Minibinder edits against a bacterial PadR regulator

The target is a bacterial transcription regulator PadR N-terminal domain-containing protein.

Target sequence: MANYLGEFEIIVLAALVRLGDDAYGVSINDEIESRTGRTSSVGALYTTLSRLSAKGYVRSRLGEATPQRGGRAKKYFEITSEGLASLEQSARVLHGMLGGIAGWPQKAPG

Starting binder sequence: MTPREREIRKYAFDINIMLDKGDPNPPEIEVGKDFVEAYFRGKTYRLPIESKEDLEFLAEALIEDFGFSPDAEVVRAIREVINQ

Computed backbone of the complex, before any changes:
Amino acid sequence: MANYLGEFEIIVLAALVRLGDDAYGVSINDEIESRTGRTSSVGALYTTLSRLSAKGYVRSRLGEATPQRGGRAKKYFEITSEGLASLEQSARVLHGMLGGIAGWPQKAPG
Amino acid sequence: MTPREREIRKYAFDINIMLDKGDPNPPEIEVGKDFVEAYFRGKTYRLPIESKEDLEFLAEALIEDFGFSPDAEVVRAIREVINQ
């Protein structure tokens, strides 16, 4: 049975794909805000990453510690192969349902 | 990790993002015995505090998970409330 992703789960996974190995809390939040205009994503991001991790769609790792951060490292997030497959499946489903609707979404006036 | 600890870690994550962005209007954070509240970019982010242990875990999460200095303003504010 296909596992469908919620809208924000799709957005978060897509952000991870776009960021590659540079995805951490701030960069993910900034990517989402830049692409979608959603300035309120801060409150939703951790819960969504946690849900995706529980589904096996996201994993995390610590980056290298730096002296500037008192020896602490940034926590990075990566999409898994299962996460990518789920994202692609959800995108196909949405594209199939949205495709071919008469007069939508195209229409430059005139 | 308990559901409560997960909730507090989420709040620590959100605080980390708000402070690490370098926004010209940084978050205004208030720490009390009954709540921690951050005002940032027109939104309020509130964590109800149910016990001193909540504040202890929040400070620990900020320091250990997100690299805050023990001298950071928010960490000192939390510890000040703990010691009341």
């Amino acid at each position: 049975m296909a596992n469908y992703l919620g809208e924000f789960e799709i957005i978060v996974l897509a952000a991870l794909v776009r960021l590659g190995d540079d995805a951490y809390g701030v960069s993910i939040n900034d990517e989402i805000e830049s692409r979608t205009g959603r300035t309120s994503s801060v409150g939703a991001l951790y819960t969504t990453l946690s849900r995706l991790s529980a589904k096996g769609y996201v994993r995390s790792r610590l980056g290298e510690a730096t002296p500037q951060r008192g020896g602490r490292a940034k926590k990075y997030f990566e999409i898994t192969s299962e996460g990518l497959a789920s994202l692609e499946q959800s995108a196909r489903v949405l594209h199939g349902m949205l495709g071919g609707i008469a007069g939508w979404p195209q229409k430059a006036p005139g | 990790m308990t559901p409560r600890e997960r909730e507090i870690r989420k709040y620590a994550f959100d605080i980390n993002i708000m402070l690490d962005k370098g926004d010209p209007n940084p978050p205004e954070i208030e720490v009390g015995k009954d709540f921690v509240e951050a005002y940032f970019r027109g939104k309020t982010y509130r964590l109800p505090i149910e016990s001193k242990e909540d504040l202890e875990f929040l400070a620990e999460a900020l320091i250990e998970d997100f690299g805050f200095s023990p001298d950071a303003e928010v960490v000192r504010a939390i510890r000040e409330v703990i010691n009341q």

Every structure here is computed, and every statement about binding is inferred from those models rather than measured.

1. What does R6F do to the starting binder, the first template, whose Arg6 in helix 1 only grazes target Tyr46? The design comes out ahead in the prediction and becomes the template. Phe6 rests against target Tyr46, Thr47 and Ser50, probably because a flat ring covers this helical surface better than a flexible, charged chain.

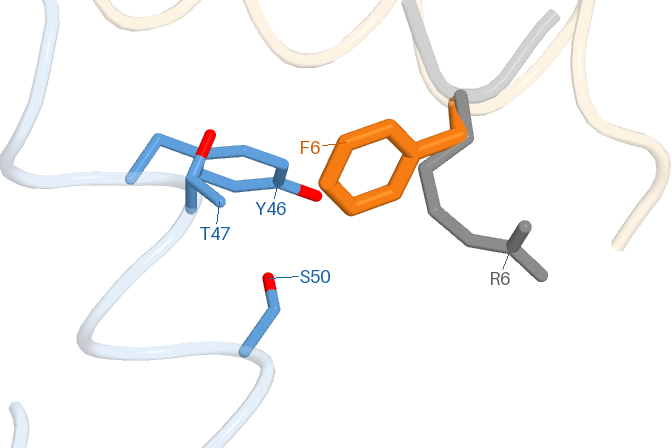
R6F beside target Tyr46, Thr47 and Ser50, with the old side chain gray, the new one orange and target residues blue. Dashes in these pictures mark polar contacts in a single prediction; some don't hold up in repeat predictions, and the text doesn't count them.

2. Binder Phe13 contacts target Gly25, Leu45, Tyr46, Leu49 and Phe77, while binder Lys21 touches target Val26, hydrogen-bonds to Asn29 and forms a salt bridge with Asp30. How do F13D and K21R fare together? Predicted binding is greatly reduced, and the template stays. The binder cannot be placed reliably. Putting a carboxylate in a hydrophobic pocket is the likelier cause, though the edits are not separated.

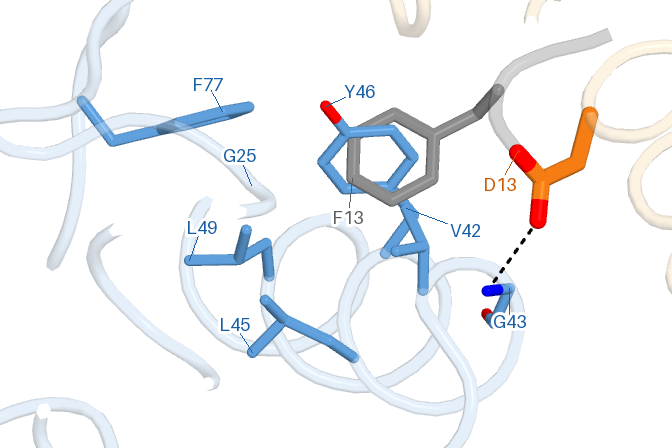
F13D with target residues including Leu45, Tyr46, Leu49 and Phe77.

3. What follows from D14M and K21E in helix 1, where Asp14 touches target Val42 and Lys21 meets target Val26, Asn29 and Asp30? The predicted loss is large, so neither edit is kept. Met14 still touches Val42, but Glu21 merely brushes Val26, and contacts shift elsewhere. Replacing Asp30's positive partner with another acid plausibly hurts, although Met14 may contribute.

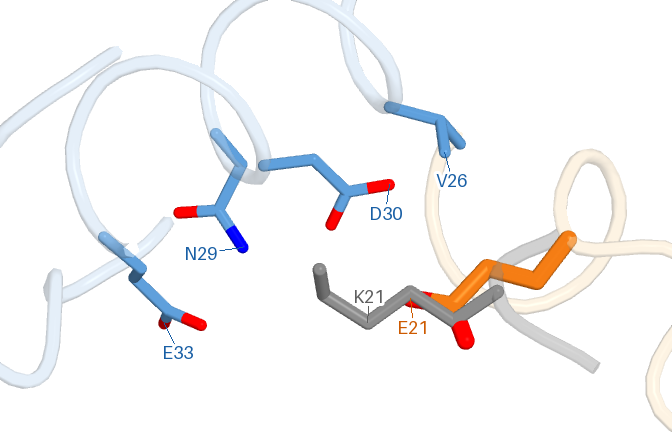
K21E near target Val26, Asn29, Asp30 and Glu33.

4. Binder Phe68, in a loop, lies against target Arg72. What is the effect of F68W? Predicted binding is essentially unchanged, and the template keeps Phe68. Trp68 also lies against Arg72, as binder Leu19 now does, while binder contacts with target Gly25, Val26 and Asn29 thin out. The larger ring seems to offer no net advantage.

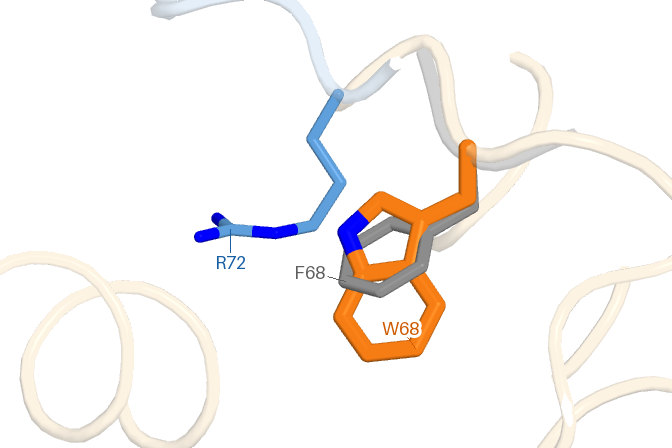
F68W beside target Arg72, with the old binder laid onto the new pose.

5. How does K10E fare, given that Lys10 in helix 1 touches target Gly43 and Tyr46 and hydrogen-bonds to the Gly43 backbone? It comes out behind in the prediction and is dropped. Glu10 still meets Tyr46 and bonds to target Thr47, but leaves Gly43, and binder Tyr45 loses target Val42. The new hydrogen bond apparently does not repay those losses.

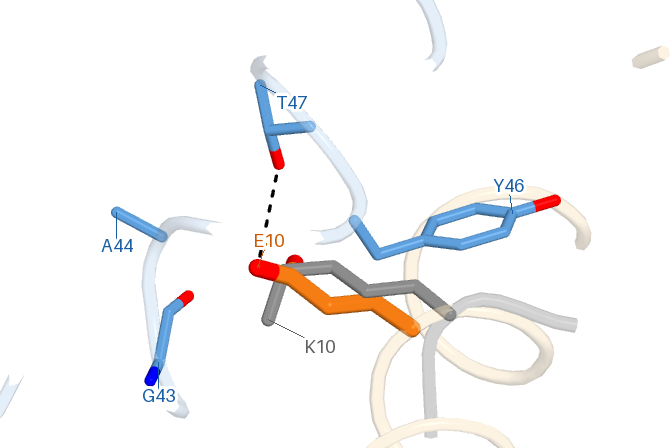
K10E with target Gly43, Ala44, Tyr46 and Thr47.

6. Ile17, in binder helix 1, sits against target Gly25, Val26 and Val42. What does I17Y bring? It brings a large predicted gain, and this design becomes the template. Tyr17 keeps those partners and also reaches target Asn29, forming a hydrogen bond. Among other shifts, binder Asp65 gains a backbone hydrogen bond to target Lys75, while binder Lys10 loses its bond to target Gly43. Tyrosine probably suits a nonpolar patch with a polar rim.

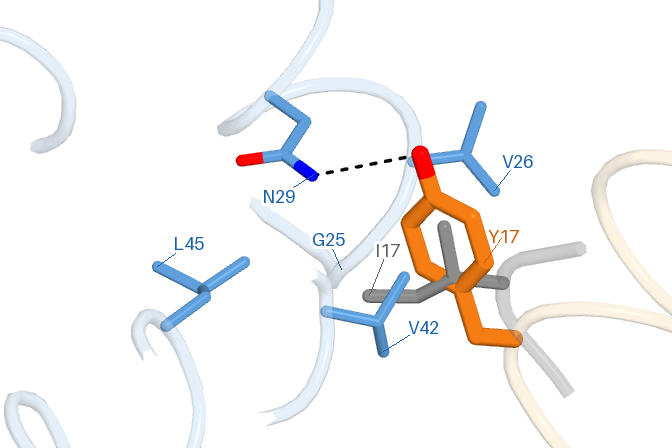
I17Y among target Gly25, Val26, Asn29, Val42 and Leu45.

7. What happens when F68L replaces the binder's loop ring that touches target Arg72? The prediction is about level, and the template stands. Leu68 maintains the contact, although binder Asn16 loses its hydrogen bond to Arg72. Since phenylalanine, tryptophan and leucine perform alike, hydrophobic bulk seems sufficient here.

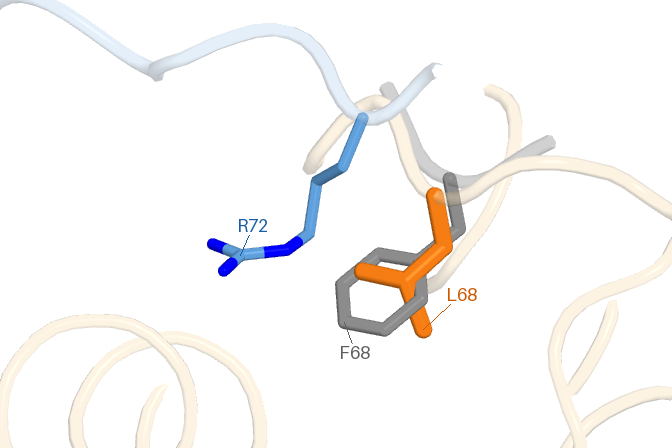
F68L beside target Arg72.

8. Binder Phe13 now contacts target Val42, Leu45, Tyr46, Leu49 and Phe77, and binder Tyr17 covers target Gly25, Val26 and Val42 while bonding to Asn29. What comes of F13R with Y17F? The design falls far behind in the prediction and is set aside. No dependable bound arrangement emerges. Charge in the hydrophobic pocket and loss of the tyrosine hydroxyl could both matter, and their shares are unknown.

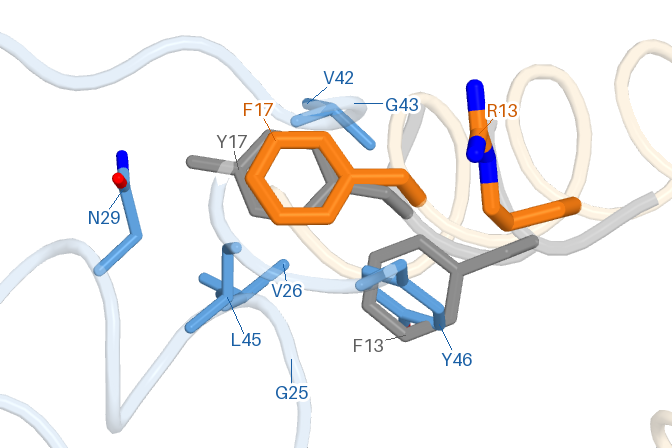
F13R and Y17F with target residues including Asn29, Val42, Leu45 and Tyr46.

9. What does G67L do in the binder loop, where Gly67 makes a backbone-to-backbone hydrogen bond with target Ala73? Predicted binding is sharply reduced, so glycine stays. Leu67 touches target Leu62 and Ala73, and the backbone bond passes to binder Phe66. This suggests that making room for a side chain pushes the loop out of its preferred alignment.

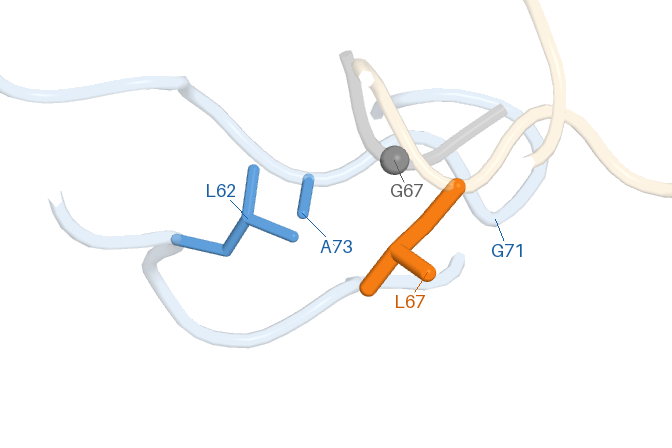
G67L near target Leu62, Gly71 and Ala73.

10. Binder Arg9 in helix 1 leans on target Tyr46, and binder Asp65 in helix 2 bonds through its backbone to target Lys75. How do R9K and D65E fare together? Predicted binding is improved, and both edits enter the template. Lys9 still meets Tyr46. Glu65 keeps the backbone bond and adds a salt bridge to Lys75 and a hydrogen bond to Tyr46. Glutamate's longer reach is a plausible explanation, but neither edit is tested alone.

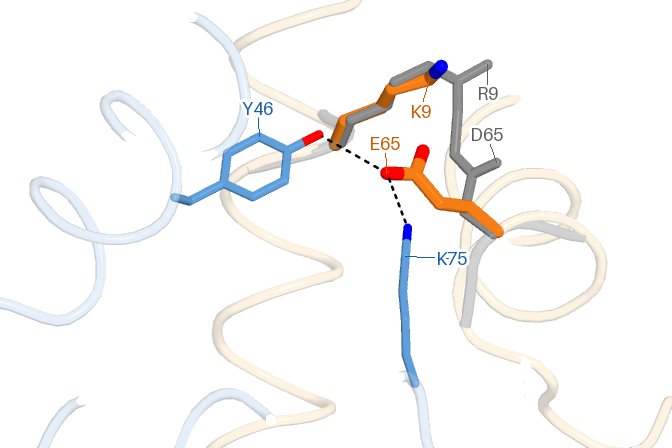
D65E and R9K with target Tyr46 and Lys75.

11. What results from F6W with F13V, when binder Phe6 covers target Tyr46, Thr47 and Ser50 and binder Phe13 fills the target pocket around Leu45, Leu49 and Phe77? A large predicted loss leaves the template as it is. Trp6 finds no lasting contact, Val13 reaches only Tyr46, and binder Lys9 and Lys10 lose their hold on that ring. Valine may be too small and tryptophan too bulky, though either edit could dominate.

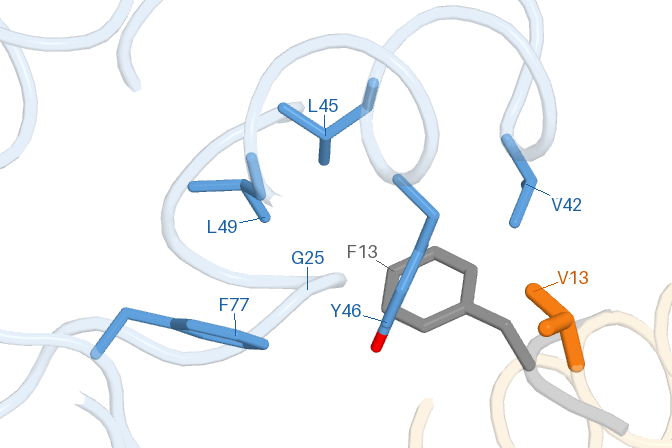
F13V with target Gly25, Val42, Leu45, Tyr46, Leu49 and Phe77.

12. Asp20, in binder helix 1, forms salt bridges with target Arg69 and Arg72. Where does D20W leave the design? It lands behind the template in the prediction and is not kept. Trp20 lies along target Thr66, Arg72, Ala73 and Lys74 and bonds to the Ala73 backbone. However, the salt bridges vanish, as do the backbone bonds made by binder Glu65 and Gly67. The added surface probably cannot replace these polar pairings.

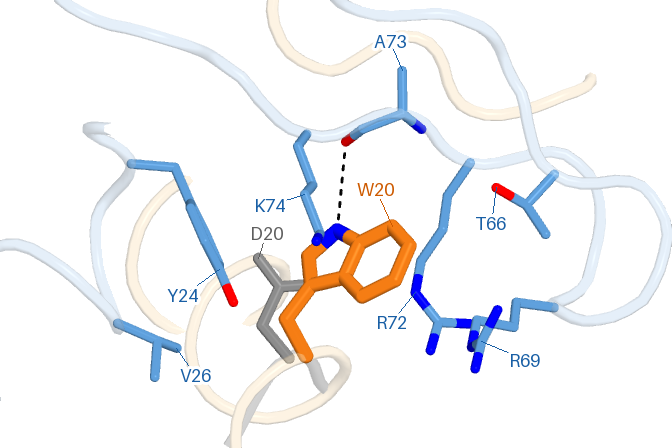
D20W with target residues including Thr66, Arg69, Arg72, Ala73 and Lys74.

13. What is the effect of E65R, given that binder Glu65 hydrogen-bonds to target Tyr46 and holds target Lys75 through both backbone and charge? Predicted binding is greatly reduced, and Glu65 remains. The model gives no trustworthy placement from which to read new contacts. Repulsion between the arginine and Lys75 is a likely cause.

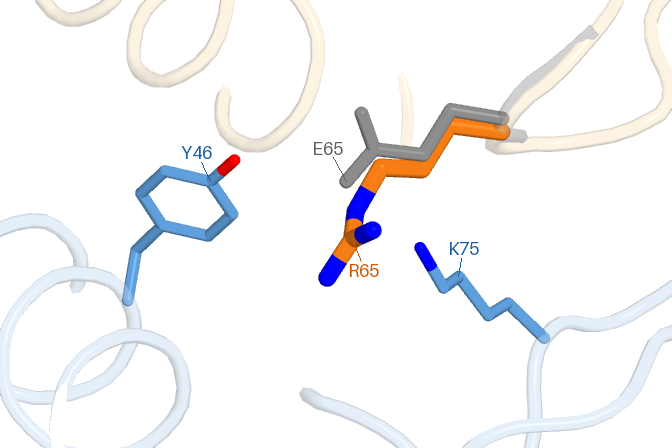
E65R near target Tyr46 and Lys75, with the variant laid onto the template's pose.

14. Val36, in binder strand 2, has no persistent contact with the target. What does V36I do? Predicted binding stays about the same, and the template retains valine. Ile36 makes no lasting contact either, so the extra methylene is presumably accommodated away from the interface.

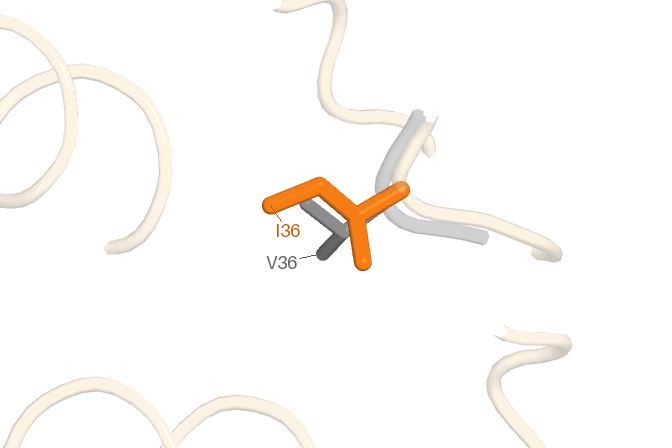
V36I, with no target residue close enough to be drawn.

15. How does G67W fare at the binder's loop glycine, whose backbone bonds to target Ala73? The predicted loss is large, and the edit is discarded. The binder's position on the target becomes uncertain. Together with the leucine result, this suggests that the loop needs glycine's small size or backbone freedom, although only bulky replacements are tested.

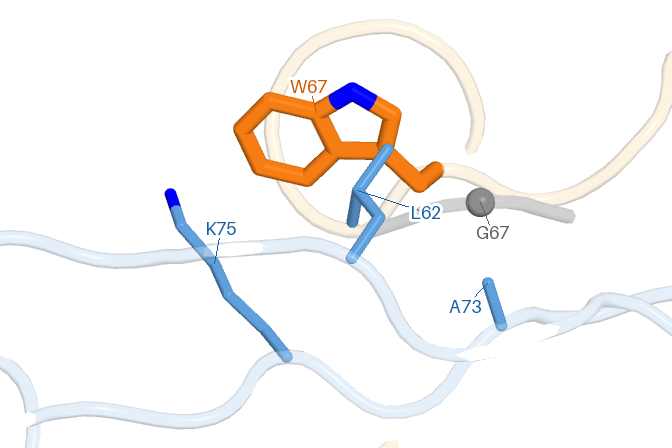
G67W near target Leu62, Ala73 and Lys75.

16. What about E65L, at the binder glutamate that pairs with target Tyr46 and Lys75? This design comes out behind in the prediction, and the template holds. Leu65 preserves the backbone bond to Lys75 but cannot form the salt bridge or the bond to Tyr46. A neutral residue costs less than arginine does, consistent with a preference for negative charge here.

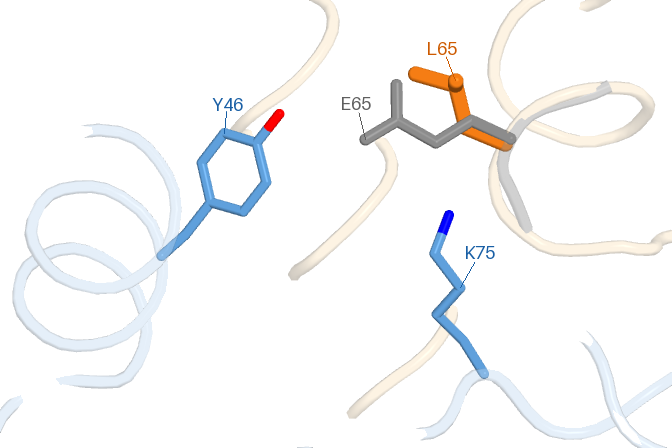
E65L beside target Tyr46 and Lys75.

17. Binder Phe6 spans target Tyr46, Thr47 and Ser50. What follows from F6V? Predicted binding is reduced, so phenylalanine stays. Val6 only skims Tyr46, and binder Glu65 loses its hydrogen bond to that residue. Hydrophobicity alone appears insufficient without the reach and shape of the phenyl ring.

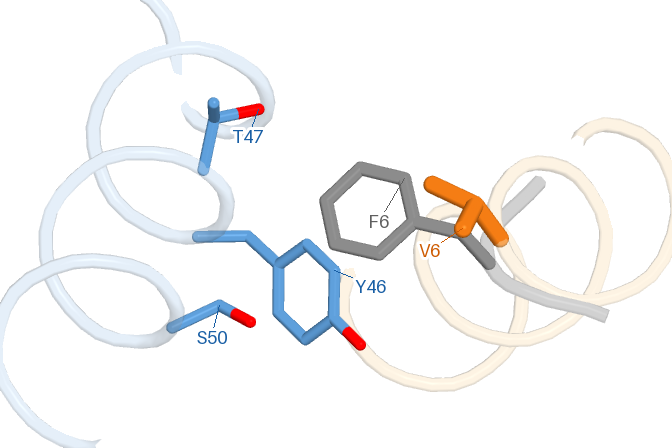
F6V with target Tyr46, Thr47 and Ser50.

The best design overall is design 10, which carries R6F, R9K, I17Y and D65E. It comes out far ahead of the start in the prediction, with a confidently modelled interface.

Final binder sequence: MTPREFEIKKYAFDINYMLDKGDPNPPEIEVGKDFVEAYFRGKTYRLPIESKEDLEFLAEALIEEFGFSPDAEVVRAIREVINQ

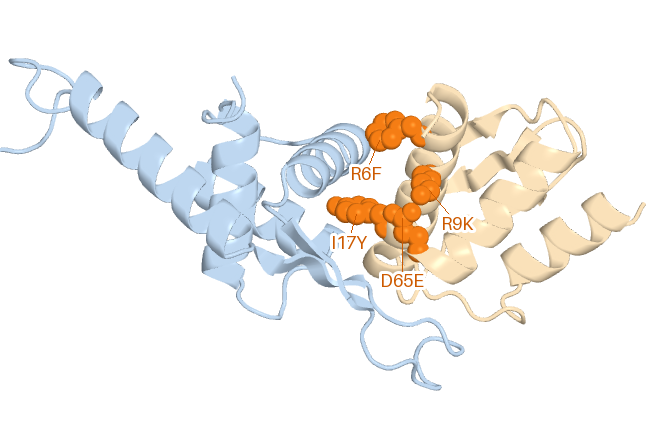
The final complex, with the target pale blue, the binder pale orange and side chains that differ from the start as orange spheres.

Against this target, the predictions favor a row of aromatic residues on binder helix 1. Phe6 covers target Tyr46, Thr47 and Ser50, Phe13 fills the pocket lined by target Val42, Leu45, Tyr46, Leu49 and Phe77, and Tyr17 combines nonpolar contact with a hydrogen bond to target Asn29. Around that row they favor complementary charges: binder Asp20 facing target Arg69 and Arg72, binder Glu65 facing target Lys75, and binder Lys21 facing target Asp30. The support for Phe13 and Lys21 comes only from paired edits. The predictions also prefer lysine to glutamate at binder position 10, and glycine at position 67, where the backbone meets target Ala73.

Binder position 68 accepts several large hydrophobic side chains, and position 36 accepts valine or isoleucine. The predictions argue against charged or small residues at position 13, valine or arginine at 6, bulk at 67, reversed charges at 10, 21 or 65, and trading the acids at 20 or 65 for hydrophobic side chains.